# Side-chain substitutions in a minibinder against DPH5

The target is DPH5 from Onchocercidae, in a sequence that may represent a single domain of the protein.

Target sequence: MTCSEAAKQLLEIADRIAKDRMEPAYMPSTECVALARIGWNDQKIVFCSLKALCDVDMGPPLHSLIIPGDLHPMELDFLKSFPAS

Starting minibinder: NPSKKVLRRWIVVLPSDDPNDPSFLMLQIDIDEDGEESTRLYDVRNADERLVGEGPESPLEILRNYLQ

The predicted pose of the binder on its target:
Amino acid sequence: MTCSEAAKQLLEIADRIAKDRMEPAYMPSTECVALARIGWNDQKIVFCSLKALCDVDMGPPLHSLIIPGDLHPMELDFLKSFPAS
Amino acid sequence: NPSKKVLRRWIVVLPSDDPNDPSFLMLQIDIDEDGEESTRLYDVRNADERLVGEGPESPLEILRNYLQ
């Protein structure tokens, strides 16, 4: 399973929670960090919304995905250096 | 303590590296107002989440206990 497929499933879960009149922990606009092949020469890091991640190709495994908690301003600035495009 | 508010929640998603496997693991790491961590581990399949681990142990310990 890829990061984009996981993002799609997370958004299906969030939509179901919202339809059940509950508050989901994340939504399409929630920013997340997609990671691929960390520590290898061809590693990839993307910081974007969950909605945008549905259309991102991170390439070969191994993938991971992080929805960060509250970010310090310096952490946010660092992550903004890894846009989807 | 159920009266404590969660101030931070981190979600770590570990997709299967098998492209035909529709499942992934999800770690939900909560940090309360006193700075205490708690972790839940979910097995997610077809947008259906199943709690498979939880406790005050480190996220790595909870993950190892499930995968062993």
């Amino acid at each position: 399973m890829t990061c984009s497929e996981a993002a799609k499933q997370l958004l299906e879960i969030a939509d179901r929670i919202a339809k059940d009149r509950m508050e989901p922990a994340y939504m399409p606009s929630t920013e997340c960090v997609a990671l691929a092949r960390i520590g290898w020469n061809d590693q990839k890091i993307v910081f974007c919304s969950l909605k945008a991640l549905c259309d991102v190709d991170m390439g070969p495994p191994l993938h991971s995905l992080i929805i960060p908690g509250d970010l310090h301003p310096m952490e946010l600035d660092f992550l903004k250096s890894f846009p989807a495009s | 303590n159920p009266s404590k508010k969660v101030l931070r929640r981190w979600i770590v998603v570990l997709p299967s590296d098998d492209p035909n496997d529709p499942s992934f693991l999800m770690l939900q790491i909560d940090i309360d107002e006193d700075g205490e961590e708690s972790t839940r581990l979910y097995d997610v399949r077809n947008a259906d989440e199943r709690l498979v681990g939880e406790g005050p142990e480190s996220p790595l310990e909870i993950l190892r206990n499930y995968l062993q």

All structures and binding effects described here are computed predictions, not experimental findings.

## Design 1: P15→Q

The starting design is the first baseline. Its P15 lies in a loop and rests against target M1 and H63. Replaced with glutamine, the design looks like a wash in predicted binding.

Q15 keeps both contacts, reaches target S64 and hydrogen-bonds to the backbone of T2 and S64. Meanwhile, the backbone of binder P22 loses its hydrogen bond to target Q9. The new polar bonds may only repay the cost of taking glutamine out of water. The baseline stands.

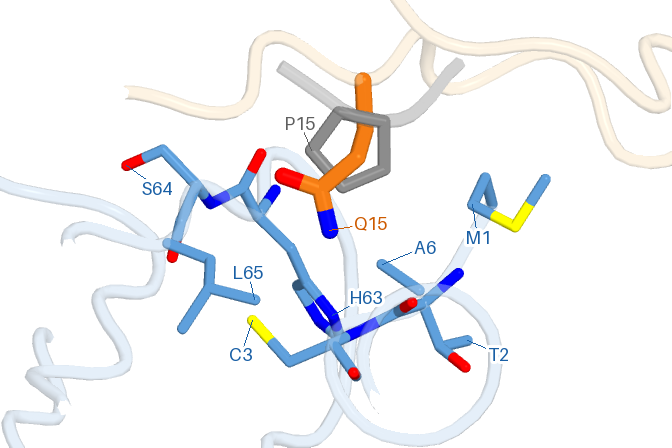
P15→Q beside target M1, T2, H63 and S64, with the old side chain gray, the new one orange and target residues blue. In every panel, a dashed line is a polar contact in that particular model; the text goes by what most predictions agree on, which may be fewer bonds.

## Design 2: F24→V

F24, on the binder's second strand, lies against target M1 and the helical residues A6, Q9 and L10. With valine here, predicted affinity seems lower than the baseline's.

The variant cannot be placed reliably on the target, so its contacts are unknown. Valine is plausibly too short to cover the surface that the ring covers. F24 stays.

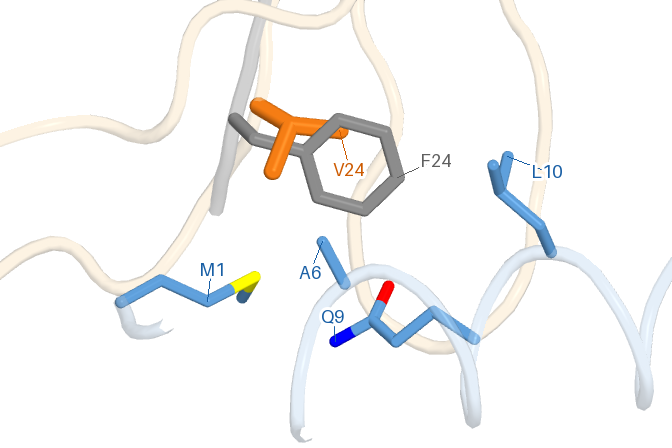
F24→V with target M1, A6, Q9 and L10.

## Design 3: I11→R

I11, on the binder's first strand, contacts target Y26 and I67 and shares a backbone hydrogen bond with I67. Swapping in arginine is predicted to leave an equally good binder.

R11 preserves all of these interactions, probably because its long aliphatic stem can stand in for isoleucine. Binder E49 gains a hydrogen bond to target Y26, while binder W10 loses touch with target G69. The baseline keeps I11.

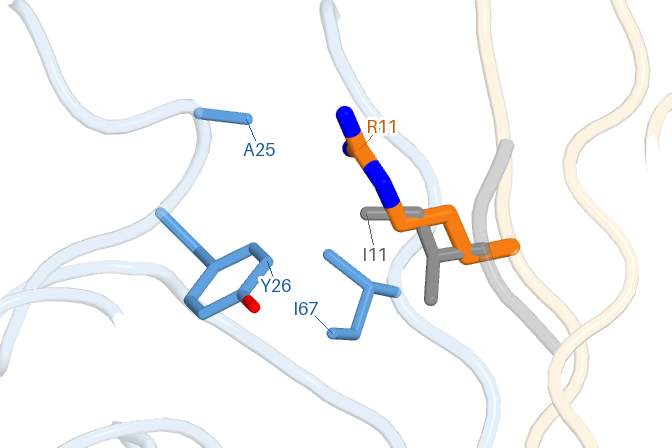
I11→R with target A25, Y26 and I67.

## Design 4: P15→F

The loop proline that meets target M1 and H63 now becomes phenylalanine. In summary, the prediction is a large improvement.

F15 retains those partners and adds target T2, C3, A6, S64 and L65, bridging the start of the helix and the strand. The ring likely fills a nonpolar recess that proline leaves open, and unlike glutamine it has no polar group to strip of water. This apparently outweighs losing the hydrogen bond from binder P22 to target Q9. The design becomes the baseline.

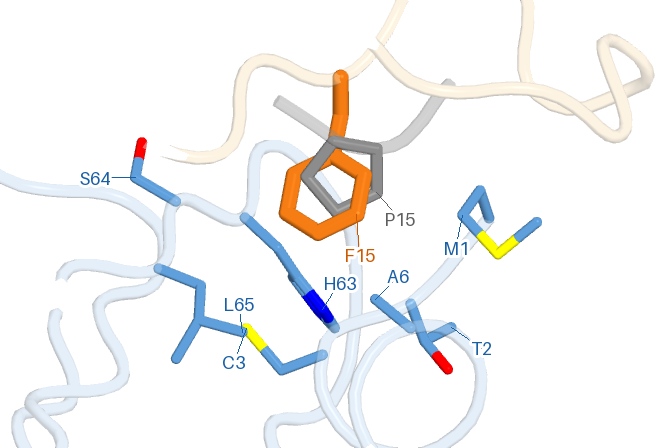
P15→F among target M1, T2, C3, A6, H63, S64 and L65.

## Design 5: F24→W

Tryptophan replaces the binder phenylalanine that covers target M1, A6, Q9 and L10. Predicted binding comes out weaker than for the baseline.

W24 touches the same residues and hydrogen-bonds to Q9, and binder E49 gains a salt bridge with target R16. However, binder F15 parts from target L65, and binder R8 and W10 lose a salt bridge and a contact, respectively, with target D70. The larger ring may shift how the whole binder sits. F24 is retained.

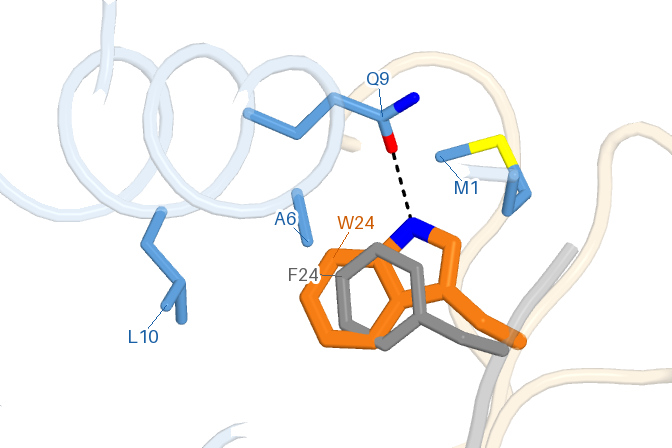
F24→W beside target M1, A6, Q9 and L10.

## Design 6: A47→V

A47, in a binder loop, touches target Q9 and E12 while its backbone hydrogen-bonds to Q9 and R16. Valine at this position weakens binding in the model.

V47 keeps the same interactions, and binder E49 gains a hydrogen bond to target Y26, so the contacts do not explain the decline. A branched side chain may strain the loop. The substitution is dropped.

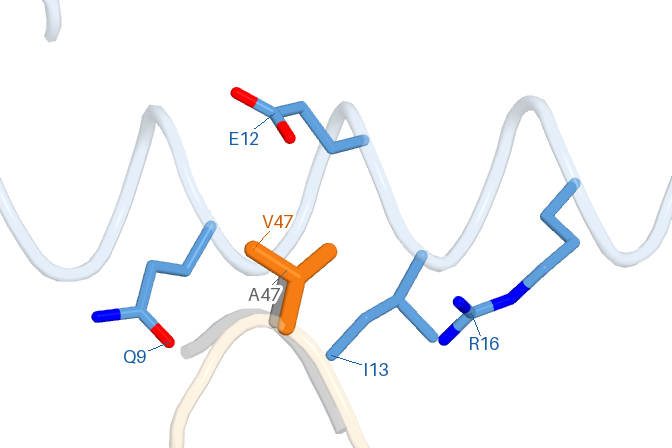
A47→V with target Q9, E12, I13 and R16.

## Design 7: E49→N

E49, on the binder's fourth strand, leans on target I13. The asparagine mutant looks no different in predicted binding.

N49 still meets I13, which suggests that this contact needs neither the charge nor the full length of glutamate. The baseline is unchanged.

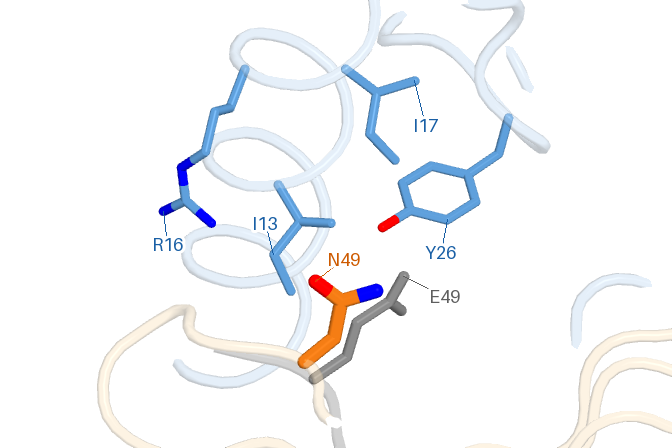
E49→N with target I13, R16, I17 and Y26.

## Design 8: F24→Y

This substitution adds a hydroxyl to the binder ring that sits on target M1, A6, Q9 and L10. The variant's computed affinity appears far lower than the baseline's.

Y24 hydrogen-bonds to Q9 and remains on M1 and A6, but no longer packs against Q9 or L10. Accommodating the hydroxyl probably draws the ring off the nonpolar surface. As with tryptophan, a bond to Q9 brings no net benefit, and F24 stays.

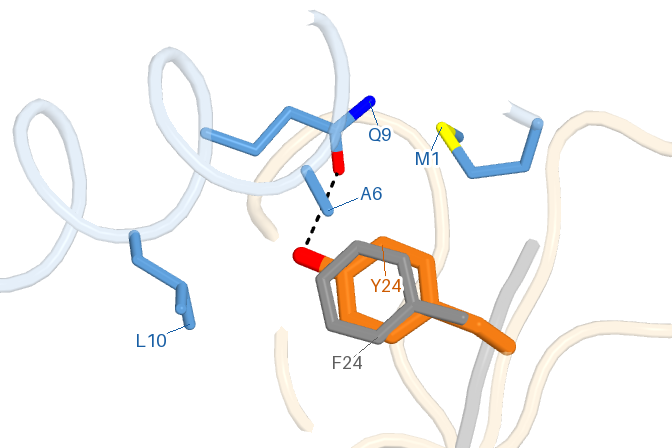
F24→Y next to target M1, A6, Q9 and L10.

## Design 9: F24→L

Leucine is the next replacement for binder F24, the partner of target M1, A6, Q9 and L10. Swapping it in is expected to leave a weaker binder.

L24 reaches the same residues. Elsewhere, binder V13, S16 and D17 gain interactions with target L10, M1 and P61, respectively, while binder W10 loses target D70 and binder A47 stops packing on target Q9. With smaller, larger and more polar replacements all faring worse, the site seems to favor phenylalanine's particular size and flat, nonpolar face. It remains in the baseline.

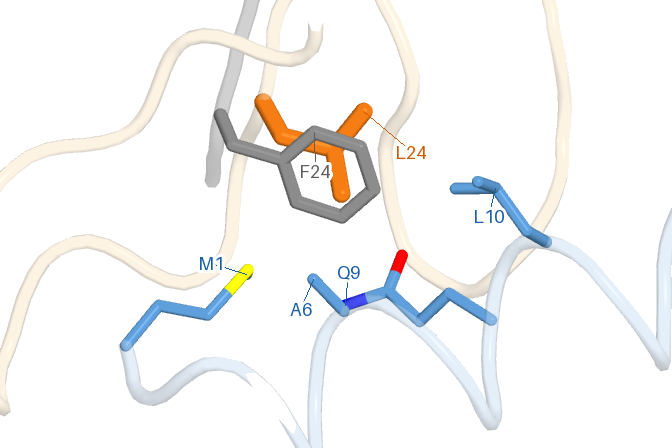
F24→L against target M1, A6, Q9 and L10.

## Design 10: S23→Y

S23, in a binder loop, only grazes target M1 and is changed to tyrosine. The predicted result is a setback.

Y23 finds no lasting partner on the target, and binder W10 loses contact with target D70. The added bulk buries no target surface and may disturb the loop leading into F24. Serine is kept.

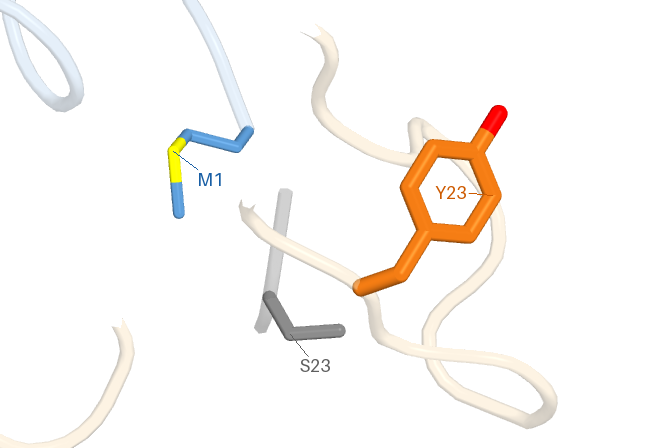
S23→Y near target M1.

## Design 11: R9→P

R9, in the loop before the binder's first strand, contacts target A25 and forms a backbone hydrogen bond with target G69. With proline, modelled binding comes out stronger than for the baseline.

P9 lacks that bond and merely brushes target A25, I67, P68 and G69. Its neighbors rearrange: binder R8 gives up its salt bridge with target D70 and settles on G69, while binder W10 trades D70 for L71. Proline may stiffen the entry to the strand in a shape that suits binding, though the contacts alone do not establish this. The new baseline carries both P9 and F15.

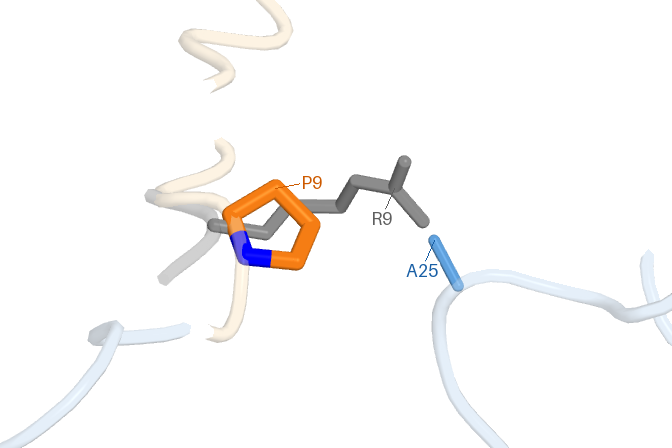
R9→P beside target A25.

## Design 12: L7→K

L7, in a binder loop, makes only glancing contact with target D70. Lysine here leaves predicted binding as it is.

K7 is equally peripheral and forms no salt bridge with D70. Opposite charges probably gain little when they stay exposed to water and loosely positioned. L7 remains.

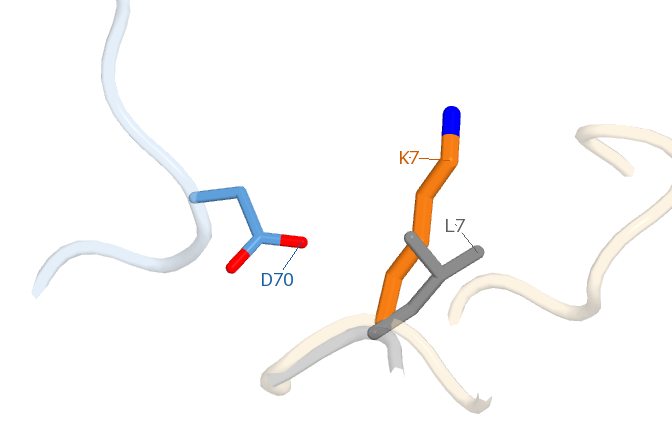
L7→K near target D70.

## Design 13: A47→G

Glycine removes the methyl group of binder A47, which sits against target Q9 and E12. The mutant looks like a step backward in predicted binding.

The backbone bonds to target Q9 and R16 survive, but the packing disappears. New salt bridges from binder D48 and E49 to R16, and a contact between binder V44 and target I13, do not compensate. Taken with the valine result, this suggests that alanine supplies some packing without glycine's flexibility or valine's bulk. A47 is retained.

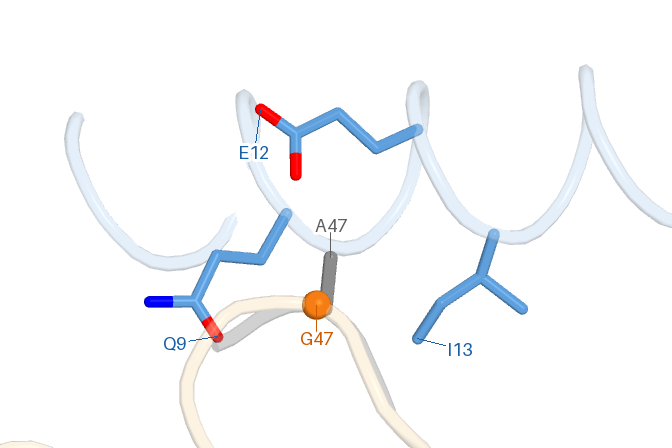
A47→G with target Q9, E12 and I13.

## Design 14: S38→T

S38, on the binder's third strand, has no persistent contact with the target. The threonine variant's predicted affinity seems about the same as the baseline's.

T38 also stays clear of the target, so the extra methyl group presumably has nothing to contribute to the interface. The baseline stands.

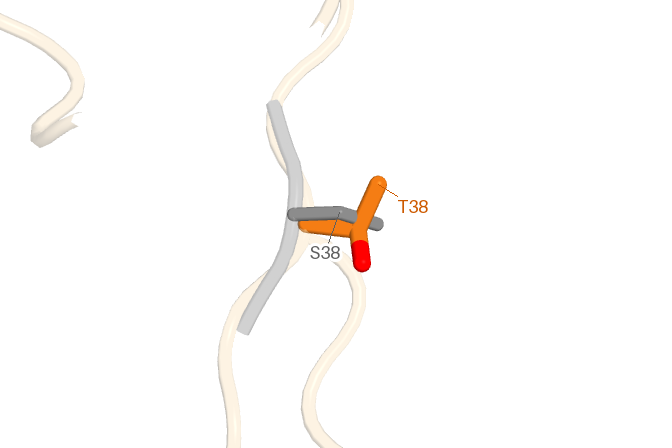
S38→T, with no target residue close enough to be drawn.

## Design 15: F15→Y

Binder F15 nestles among target M1, T2, C3, A6, H63, S64 and L65. Swapping in tyrosine is predicted to leave a much weaker binder.

Y15 loses A6 and L65, nonpolar residues that phenylalanine reaches. The hydroxyl finds no hydrogen-bond partner on the target and likely keeps the ring from seating fully. Binder V44 gains contact with target I13, and binder E49 a salt bridge with target R16, without rescuing the design. F15 stays.

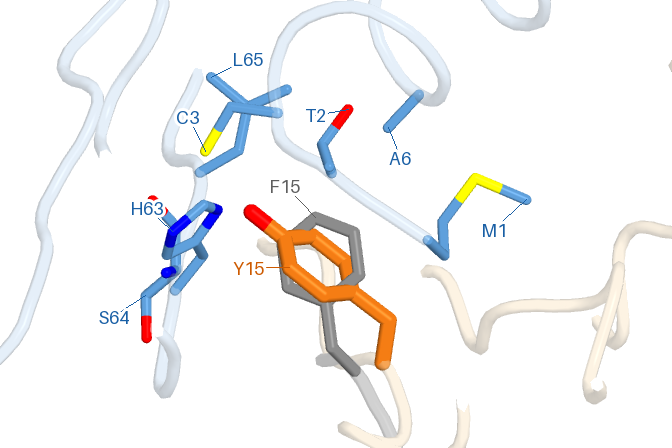
F15→Y among target M1, T2, C3, A6, H63, S64 and L65.

## Design 16: D48→N

D48, on the binder's fourth strand, skims target I13 and R16 and is replaced by asparagine. Overall, the prediction is a neutral change.

N48 only brushes R16, which now forms a salt bridge with binder E49. The charge at position 48 seems dispensable, perhaps because its neighbor can take up the role. The baseline keeps D48.

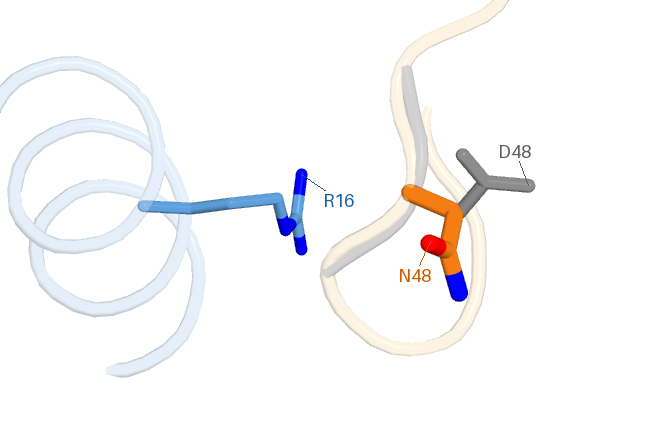
D48→N near target R16.

## Design 17: Q28→P

Q28, on the binder's second strand, is in marginal contact with target A25. With proline, computed binding comes out far weaker than for the baseline.

P28 has no stable target contact, and binder V44 gains one with target I13, changes that seem too small to explain the result. Proline lacks the backbone NH used in strand pairing and probably disrupts the sheet that also carries F24. The substitution is discarded.

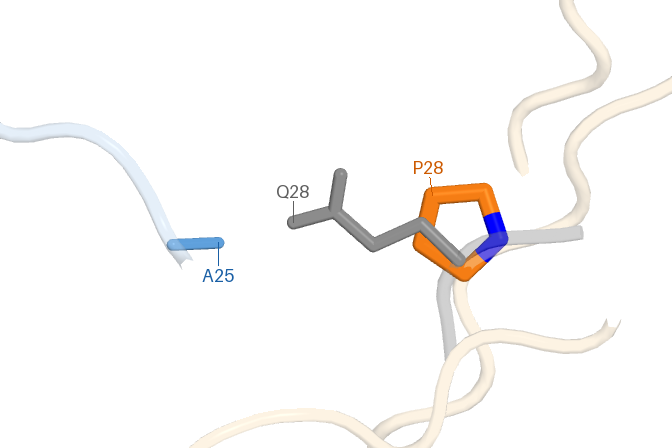
Q28→P near target A25.

## Design 18: V13→W

V13, on the binder's first strand, rests on target L65 and pairs with it through a backbone hydrogen bond. Tryptophan here greatly weakens predicted binding.

W13 keeps these interactions and extends to target L10 and I67, and binder R8, V12 and F15 gain interactions too. Yet binder I11 stops packing on target Y26 and I67, and binder F24 loses target A6. The indole probably acts as a wedge, making its own contacts by displacing well-fitted neighbors. V13 is kept.

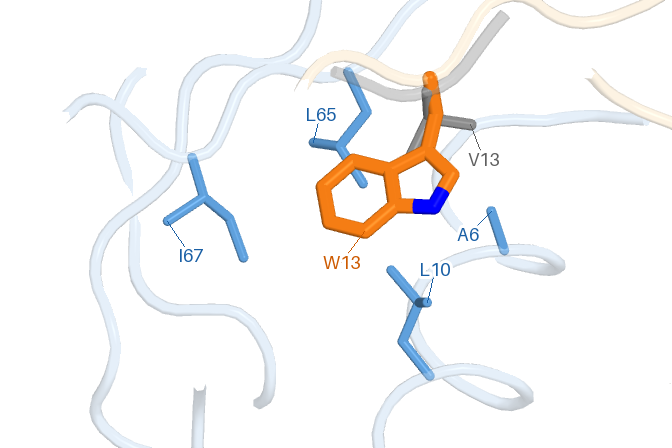
V13→W with target A6, L10, L65 and I67.

## Design 19: V44→A

V44, on the binder's third strand, lightly touches target Q9 and I13. In the prediction, the alanine mutant looks like a large step backward.

A44 only grazes I13, and binder F24 loses target A6, although binder E49 gains a salt bridge with target R16. Valine favors strands more than alanine does and may brace the sheet around F24, so its value is probably structural. V44 remains.

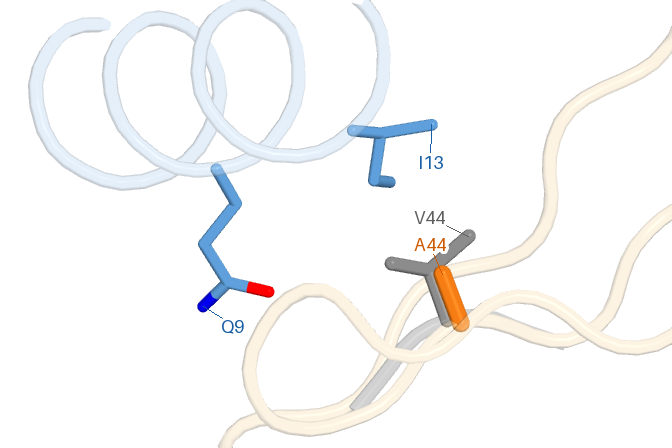
V44→A with target Q9 and I13.

## The resulting binder

The best design overall is design 11, which combines P15→F and R9→P. Its interface is modelled with confidence, and it is predicted to bind far better than the starting design.

Final sequence: NPSKKVLRPWIVVLFSDDPNDPSFLMLQIDIDEDGEESTRLYDVRNADERLVGEGPESPLEILRNYLQ

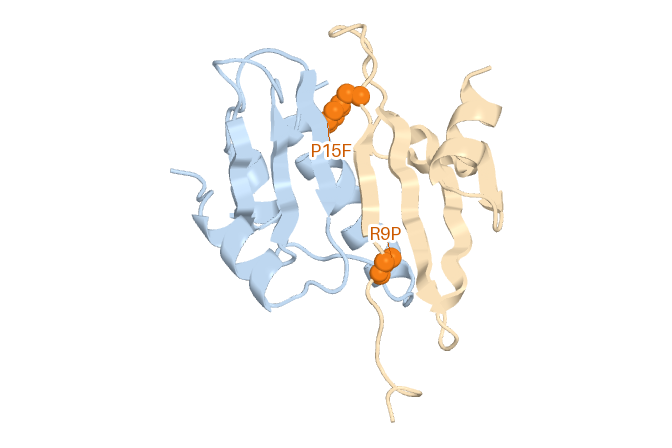
The final complex, with the target pale blue, the binder pale orange and side chains that differ from the start shown as orange spheres.

## What this target wants from a binder

The predictions favor phenylalanine at binder positions 15 and 24. F15 fills the space between the target's N-terminal residues and its H63–L65 strand, while F24 covers target M1, A6, Q9 and L10, with binder M26 also resting on L10. Tyrosine is strongly disfavored at both positions, and valine, leucine and tryptophan all fall short at 24.

The binder's first strand pairs with the target's backbone, V13 with L65 and I11 with I67. Compact valine is preferred to tryptophan at 13, whereas 11 tolerates arginine. Proline is favored in the loop at 9, next to where binder W10 lies across target I66, P68, G69 and L71. Against the target helix, alanine suits position 47, whose backbone bonds to Q9 and R16.

The models argue against proline in the strand at 28, a trimmed side chain at 44 and a bulky tyrosine at 23, although these positions have little direct contact with the target. The substitutions at 7, 38, 48 and 49 make little difference, and no design that adds a salt bridge to target R16 comes out ahead. Predicted affinity benefits most from a closely fitted nonpolar ring, presented by an undisturbed binder sheet.